Reading mutations in a nanobody designed against Kurthia MutT

The starting design is a 121-residue nanobody with no settled way of sitting on its target, the DNA mismatch repair protein MutT from Kurthia. Every structure and binding outcome here is predicted, and none has been measured.

Target sequence: MHKRSAIILIEQGCVALIKRVKNGRRYYTFPGGKVEEDETVEAAAKREAFEELGLVVAIGNCLITVPYDGTQYYYYATRQSGIFGQGTGEEFVDMRAEDTYEAVWMPLQALRQHDIIPIEVVEKVLEQEGLYET

Starting nanobody: QVQLVESGGGLVQAGGSLRLSCAASGFNFRDLIIAWYRQAPGKEREWVAAIVTRSGTTRYADSVKGRFTISRDNAKNTVYLQMNSLKPEDTAVYYCNVYPLKSPDPTAQYWGQGTQVTVSA

Predicted starting complex, target first:
């Protein structure tokens, strides 16, 4: 049974996302990844925030869990230290040369205009931020 | 019971190399973010490099990218900073910083006492 942990980090009306280009498709995900064996979901969220954004974060409330290829946990987070993207200023070329990953800030008002996975989390974020009717 | 001990600092000529060590005892070494910071006289402390001990993922400040390499040895509970092509502007006290990922205090972090690196022209 797979577990994934991700964060929702909002600053100045923008949310932190990972822009992905894979097989010619451009889409966005919330920063996060697989929960390793003997790792708590909260520790995984902190680890992934550092690996993908360069930030040390404190983990707040779990906003939603999503049954998407196992159980995915989405936590609100707040920056404790670090500069967004520090040491990650280049796109990462993963195992495949054409695939790229980049940390970005996206205005909350723009979330529905982009292909962000999973859509359930986008809608829940907009509800919590009072923007679900925009 | 937690301890951080830095070592490996010293005096070196520009262009030379040094290897710093940070021994982290009393932690669950698998679940840490370990970083090096430095502070030159009269300047604010600045981040240099970091490693996630579980995955080995590394990050570097732009000023050291390509010259410094951070690595870990999980069996020895130790993180290393290999510093090559040293410049006089690298002169500073270097501090090891540990951020435990499994802590009830989400802001918990620990600092070593520092080790002096001096790079002469």
């Amino acid at each position: 049974m797979h577990k994934r942990s991700a964060i929702i980090l909002i600053e100045q009306g923008c949310v932190a996302l990972i822009k992905r280009v894979k097989n010619g498709r451009r889409y966005y995900t919330f920063p996060g990844g697989k929960v390793e064996e003997d790792e708590t979901v909260e520790a995984a969220a902190k680890r992934e925030a550092f690996e993908e954004l360069g930030l040390v974060v404190a983990i707040g409330n779990c906003l939603i869990t999503v049954p998407y290829d196992g159980t995915q946990y989405y936590y609100y987070a707040t920056r404790q230290s670090g500069i967004f993207g520090q040491g990650t200023g280049e796109e990462f070329v993963d195992m495949r040369a054409e695939d790229t990953y980049e940390a970005v800030w996206m205005p909350l008002q723009a979330l529905r205009q982009h292909d962000i996975i999973p859509i359930e989390v986008v809608e829940k974020v907009l509800e919590q931020e009072g923007l679900y009717e925009t | 019971q937690v301890q951080l001990v830095e070592s490996g600092g010293g005096l070196v000529q520009a262009g030379g190399s040094l290897r710093l060590s940070c021994a982290a005892s009393g932690f669950n070494f698998r679940d840490l973010i370990i970083a090096w910071y430095r502070q030159a006289p009269g300047k604010e402390r600045e981040w240099v490099a970091a490693i996630v001990t579980r995955s080995g993922t590394t990050r570097y400040a732009d000023s050291v990218k390509g010259r410094f390499t951070i690595s870990r040895d999980n069996a020895k509970n130790t993180v290393y900073l290999q510093m090559n092509s040293l410049k006089p502007e690298d002169t500073a006290v270097y501090y090891c910083n540990v951020y435990p990922l499994k802590s009830p205090d989400p802001t918990a972090q620990y600092w070593g006492q520092g080790t002096q690196v001096t790079v002469s022209a």

Residues are numbered sequentially along each chain, without an antibody numbering scheme. Each trial makes one mutation in the nanobody and compares the result with the running best, which at first is the starting design.

L101R replaces a leucine in CDR3, the third binding loop, with a positively charged arginine. With the pose unsettled, the leucine has no known partner. Does the mutation hurt predicted binding? Yes, it suffers, and the starting design stays. The variant has no reliable pose either, so contacts cannot explain the loss.

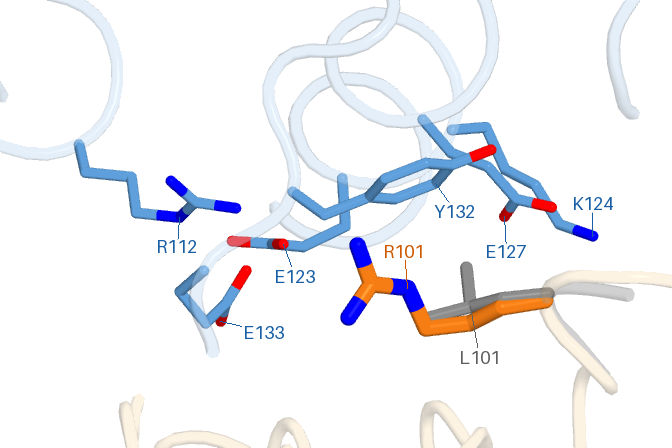
L101R near target R112, E123, K124, E127, Y132 and E133, with the old binder laid onto the new pose, the old side chain gray, the new one orange and target residues blue. These views use one predicted model apiece and draw its polar contacts as dashes; a bond that most other predictions lack is treated as absent in the text.

R54D reverses a charge in CDR2, where the arginine likewise has no assignable contacts. Is this variant predicted to bind worse than the running best? Yes, it is worse, and it is dropped. The nanobody still finds no definite position, so no particular charge pair can be blamed.

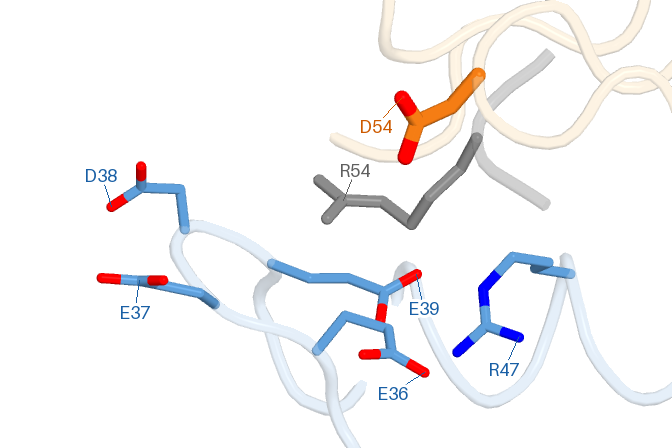
R54D with target residues E36, E37, D38, E39 and R47.

L101D turns the still unplaced CDR3 leucine into a short, acidic aspartate. What is the expected affinity change? A decrease, so the leucine stays. The pose remains uncertain, but since both charges fare worse here, the position may prefer a hydrophobic side chain.

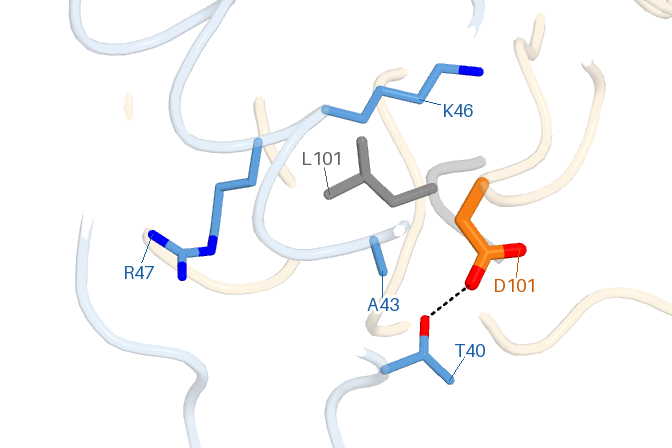
L101D with target residues T40, A43, K46 and R47.

S103Y puts a large aromatic ring in place of a small CDR3 serine with no established partner. Which way does predicted affinity move? Downward, and the mutation is discarded. The added surface does not settle the nanobody onto the target, and there are no dependable contacts to suggest why it does harm.

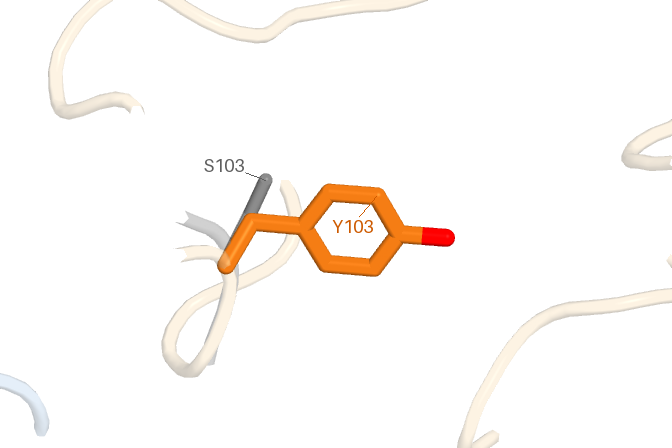
S103Y, with no target residue close enough to be drawn.

K102Q exchanges a CDR3 lysine, also without defined contacts, for a neutral, polar glutamine. What verdict describes the predicted effect on binding? Improvement, and a large one, so K102Q becomes the running best. The nanobody now has a credible pose, with Q102 resting against A43 in a target helix. A somewhat shorter, uncharged side chain may fit more easily there. Simple charge repulsion is an unlikely explanation, since the target's nearby D38 and E39 are acidic and might have been expected to welcome lysine.

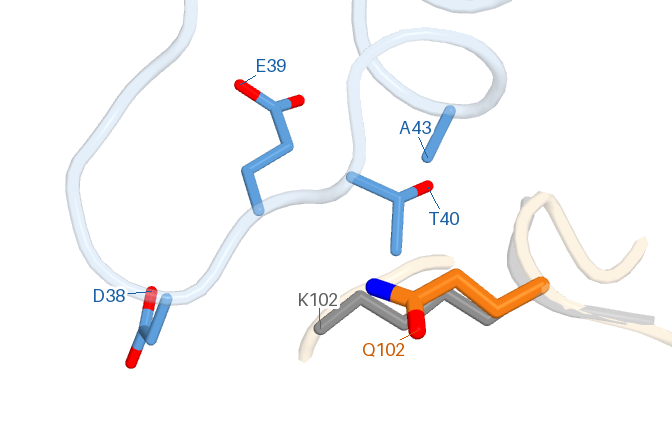
K102Q with target residues D38, E39, T40 and A43.

Y99R changes a CDR3 tyrosine that lies against the target's K46 and V56 and hydrogen bonds to the backbone of its V57. Does this cost binding in the prediction? Yes, heavily, and the tyrosine is kept. Arginine finds no lasting contact, and the pose shifts. The nanobody's R30 loses a salt bridge to target D38, while its R54 and R59 come away from target E36 and E91. The tyrosine probably acts as an anchor, with a ring to cover nonpolar surface and a hydroxyl to reach the strand. Arginine also brings a positive charge toward the target's lysine.

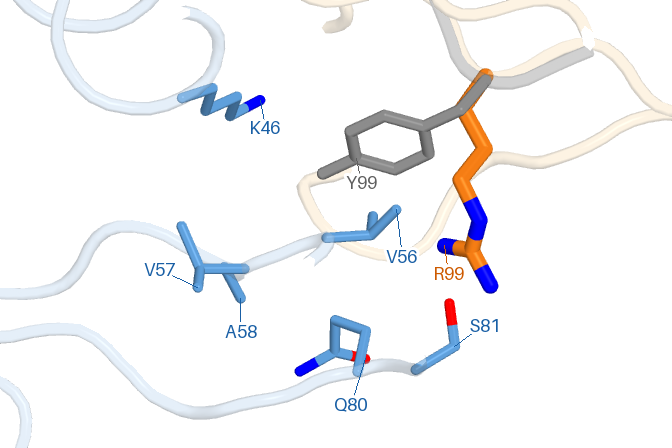
Y99R with target residues K46, V56, V57, A58, Q80 and S81.

Q102W places tryptophan where glutamine meets the target's A43. Is the variant a weaker predicted binder than the running best? Yes, far weaker, so Q102 remains. The tryptophan lies against target T40 instead, and the nanobody's Y99 loses touch with target K46. The bulky ring seems to unseat the loop, disturbing a contact three residues away.

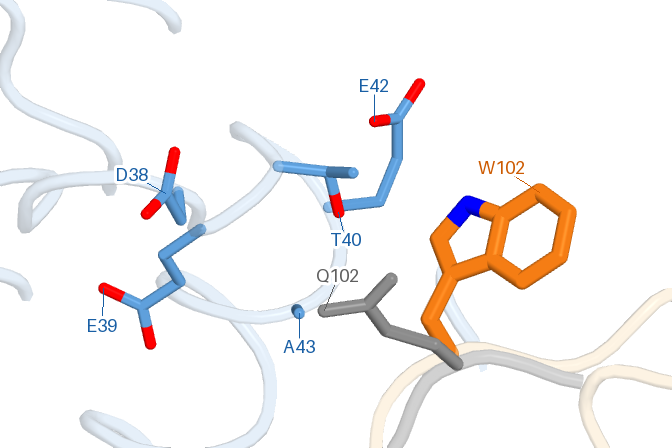
Q102W with target residues D38, E39, T40, E42 and A43.

V52L adds a carbon to a CDR2 valine that touches R47 and F50 on the target helix. What change in affinity is expected? An increase, and the running best now carries K102Q+V52L. Leucine keeps both contacts and also reaches target E51, which suggests that it fills space the valine left open.

The surrounding interface adjusts too. The nanobody's I33 meets target V56, its framework Y37 hydrogen bonds to target S81, and its W47 trades target Q86 for G82. Its R54 leaves target E36, and its D31 no longer sits close to the like charge of target E39. These changes may share in the gain.

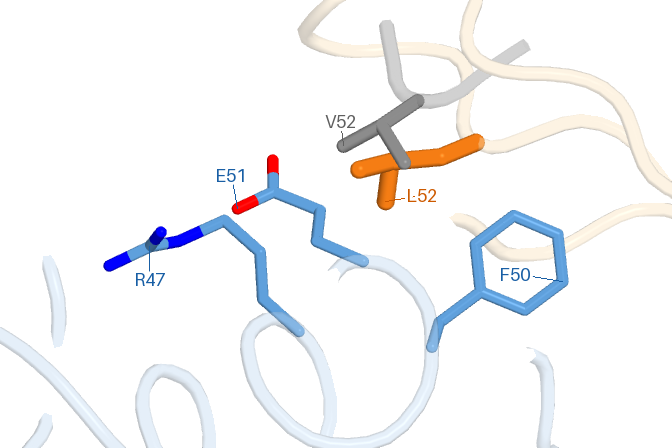
V52L with target residues R47, F50 and E51.

I34V trims a CDR1 isoleucine that has no persistent contact with the target. In which direction does computed affinity go? It stays about where it was, and I34 is retained. Valine makes no regular contact either, so a small, conservative change away from the interface apparently matters little.

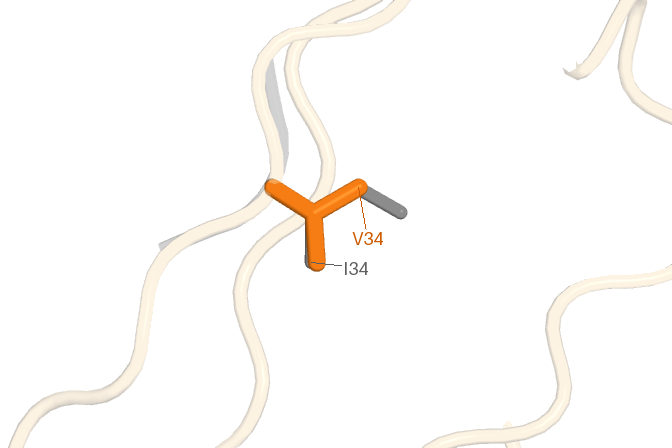
I34V, with no target residue near enough to be shown.

L101F enlarges the CDR3 leucine, which now nestles against the target's A43, K46 and R47. What is the modelled consequence for binding? Decline, and a steep one, so the leucine stays. Phenylalanine touches the same residues, but the backbone of the nanobody's P106 loses its hydrogen bond to target K46. The rigid ring may force the loop out of position. Together with the arginine and aspartate results, this suggests a site for a medium-sized aliphatic group, which can lie along the hydrocarbon parts of lysine and arginine.

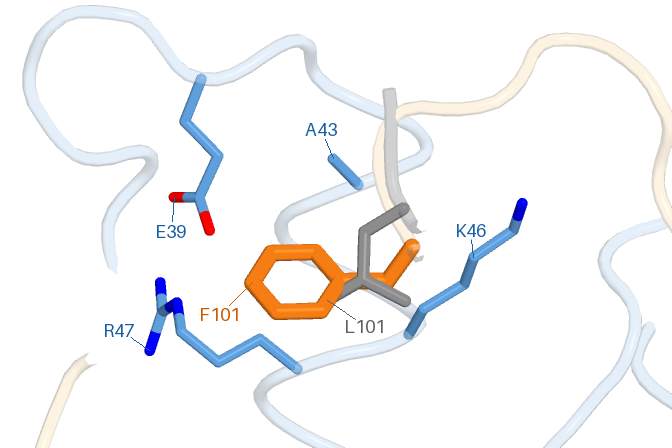
L101F with target residues E39, A43, K46 and R47.

R30S shortens a CDR1 arginine that forms a salt bridge with the target's D38. Is predicted binding harmed? No, the effect is essentially neutral, and the running best is unchanged. Serine loses the bridge and forms nothing stable in its place. Exposed salt bridges often contribute little because water competes for both charges, and that may be the case here.

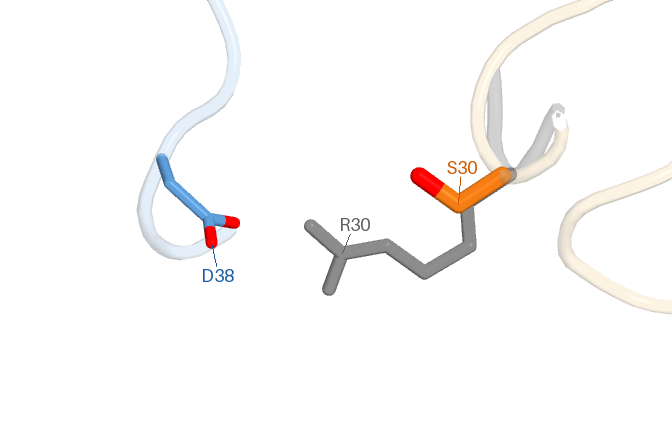
R30S with target residue D38.

L52F puts an aromatic ring where the CDR2 leucine contacts the target's R47, F50 and E51. Does the variant bind worse than the running best in the model? Yes, much worse, and it is set aside. The nanobody no longer has a trustworthy pose. Although phenylalanine might seem a natural partner for target F50, the space that accepts valine and leucine is probably too tight for a ring.

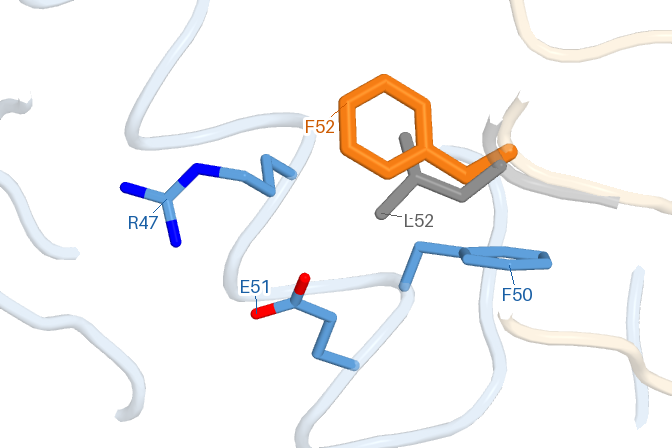
L52F with target residues R47, F50 and E51.

L52R replaces the same leucine, against the same stretch of helix, with arginine. What should happen to affinity, according to the prediction? A large decrease, so L52 is kept. Again the pose becomes uncertain. Target E51 offers an opposite charge, but target R47 offers a like one, and a long, charged side chain is probably a poor substitute for compact hydrophobic contact with target F50.

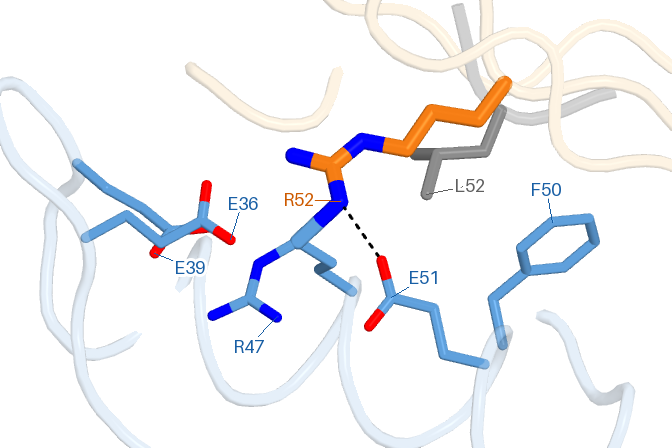
L52R with target residues E36, E39, R47, F50 and E51.

T107N swaps a CDR3 threonine that has no consistent target contact for asparagine. Where does predicted affinity go? Upward, and the running best becomes K102Q+V52L+T107N. N107 lies against the target's A58 and hydrogen bonds to the backbone of its I59, so the amide appears to reach a strand that threonine could not. The nanobody's P100 also gains a backbone hydrogen bond to target K46, and its P106 meets target E42, although its I33 slips off target V56. The whole CDR3 loop may be better seated.

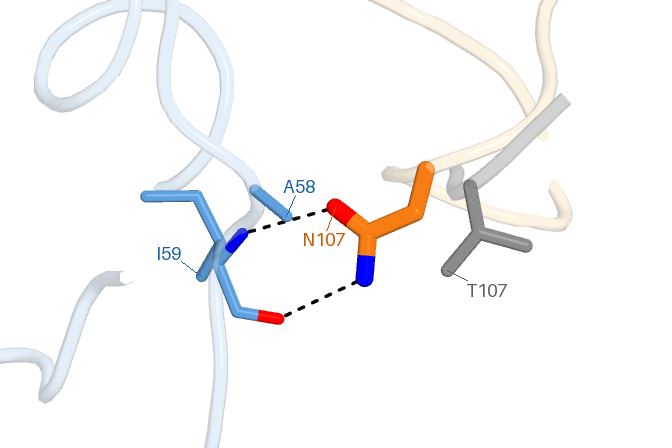
T107N with target residues A58 and I59.

P100G replaces a rigid CDR3 proline, whose backbone hydrogen bonds to target K46, with flexible glycine. Which verdict sums up the computed effect on binding? Decline, and the proline stays. Glycine keeps that bond, and the nanobody's I33 regains target V56, but its R59 loses a hydrogen bond to the backbone of target Q86. Proline's value may lie in holding the loop's shape, since a floppier loop gives up more freedom on binding.

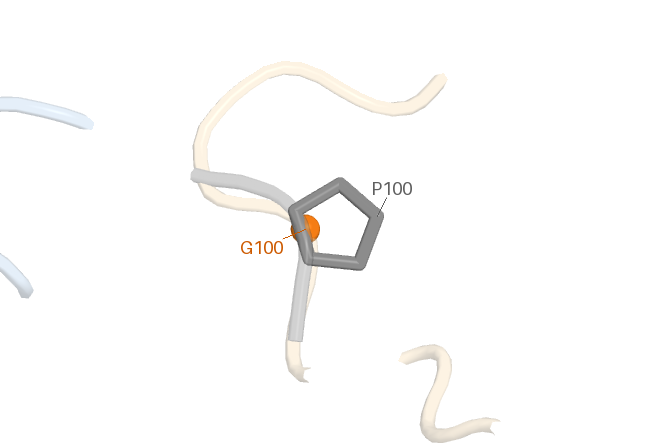
P100G, with no target residue within drawing range.

R59Y alters a CDR2 arginine that hydrogen bonds to the backbones of the target's F50, E51 and Q86 and leans against its F50, G54 and Q86. Does the mutation weaken predicted binding? Yes, greatly, and R59 is retained. Tyrosine keeps the bonds to target F50 and E51 and still touches F50 and G54, but it gives up Q86 and meets G87 instead. The nanobody's P106 also parts from target E42. Arginine's several hydrogen bond donors probably let it tie the end of the helix to the Q86 loop in a way that one hydroxyl cannot.

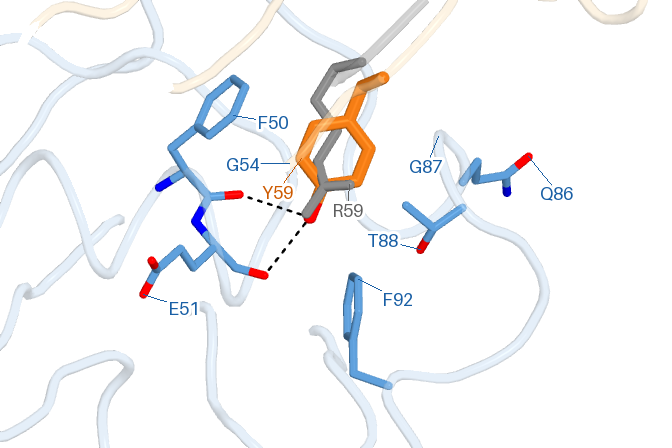
R59Y with target residues F50, E51, G54, Q86, G87, T88 and F92.

Q102S shrinks the CDR3 glutamine, which by now hydrogen bonds to the backbones of target D38 and T40 and contacts target E39 and A43. Is this variant predicted to be worse than the running best? No, it is about equivalent, and Q102 stays. Serine only grazes target E39, T40 and A43, so the glutamine's hydrogen bonds appear dispensable. The earlier gain at this position may owe more to removing lysine than to adding glutamine.

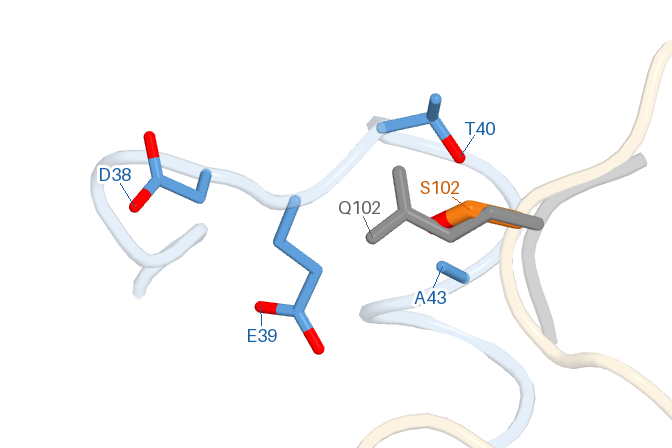
Q102S with target residues D38, E39, T40 and A43.

I51V shortens a CDR2 isoleucine that only brushes the target's F50. How is affinity expected to change? Hardly at all, and I51 is kept. Valine makes the same glancing contact, so the missing carbon probably did little for the interface.

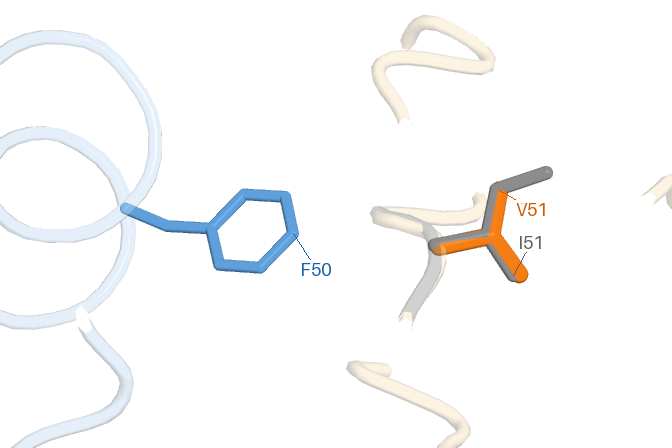
I51V with target residue F50.

The best design overall is K102Q+V52L+T107N. It is predicted to bind far better than the starting nanobody, and its interface is modelled with confidence.

Final nanobody: QVQLVESGGGLVQAGGSLRLSCAASGFNFRDLIIAWYRQAPGKEREWVAAILTRSGTTRYADSVKGRFTISRDNAKNTVYLQMNSLKPEDTAVYYCNVYPLQSPDPNAQYWGQGTQVTVSA

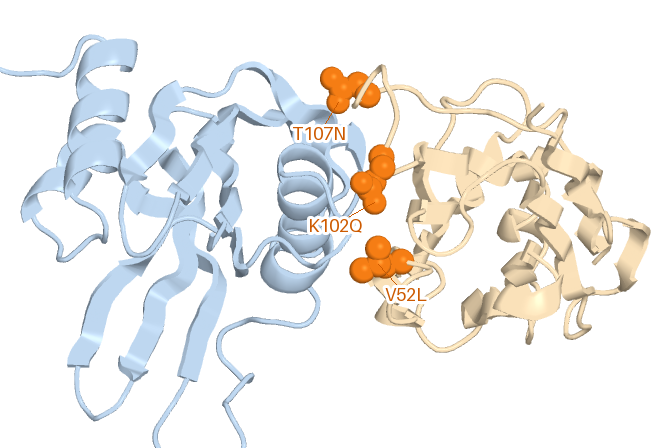
The whole final complex, with the target pale blue, the nanobody pale orange and the side chains that differ from the start as orange spheres.

The predictions favor a binder that covers the target helix from E42 to E51 and grips the strand and loops beside it. Target F50 is one focus, surrounded by the nanobody's I33, A50, L52, T57 and R59. Target K46 is another, flanked by the nanobody's Y99 and L101 and hydrogen bonded to the CDR3 backbone. Framework residues Y37, W47, Y60 and D62 extend the interface to target S81, G82, I83 and Q86, though none was varied.

On the nanobody, the predictions favor medium-sized aliphatic side chains at 52 and 101, with leucine the best tried at both. They favor side chains that hydrogen bond to the target backbone at 59, 99 and 107, namely arginine, tyrosine and asparagine, along with proline at 100 and a neutral polar residue of modest size at 102. The R30 salt bridge and a carbon more or less at 34 or 51 seem to matter little. The choices to avoid are aromatic bulk at 52, 101 and 102, arginine at 52 or 99, either charge at 101, lysine at 102, glycine at 100 and tyrosine at 59.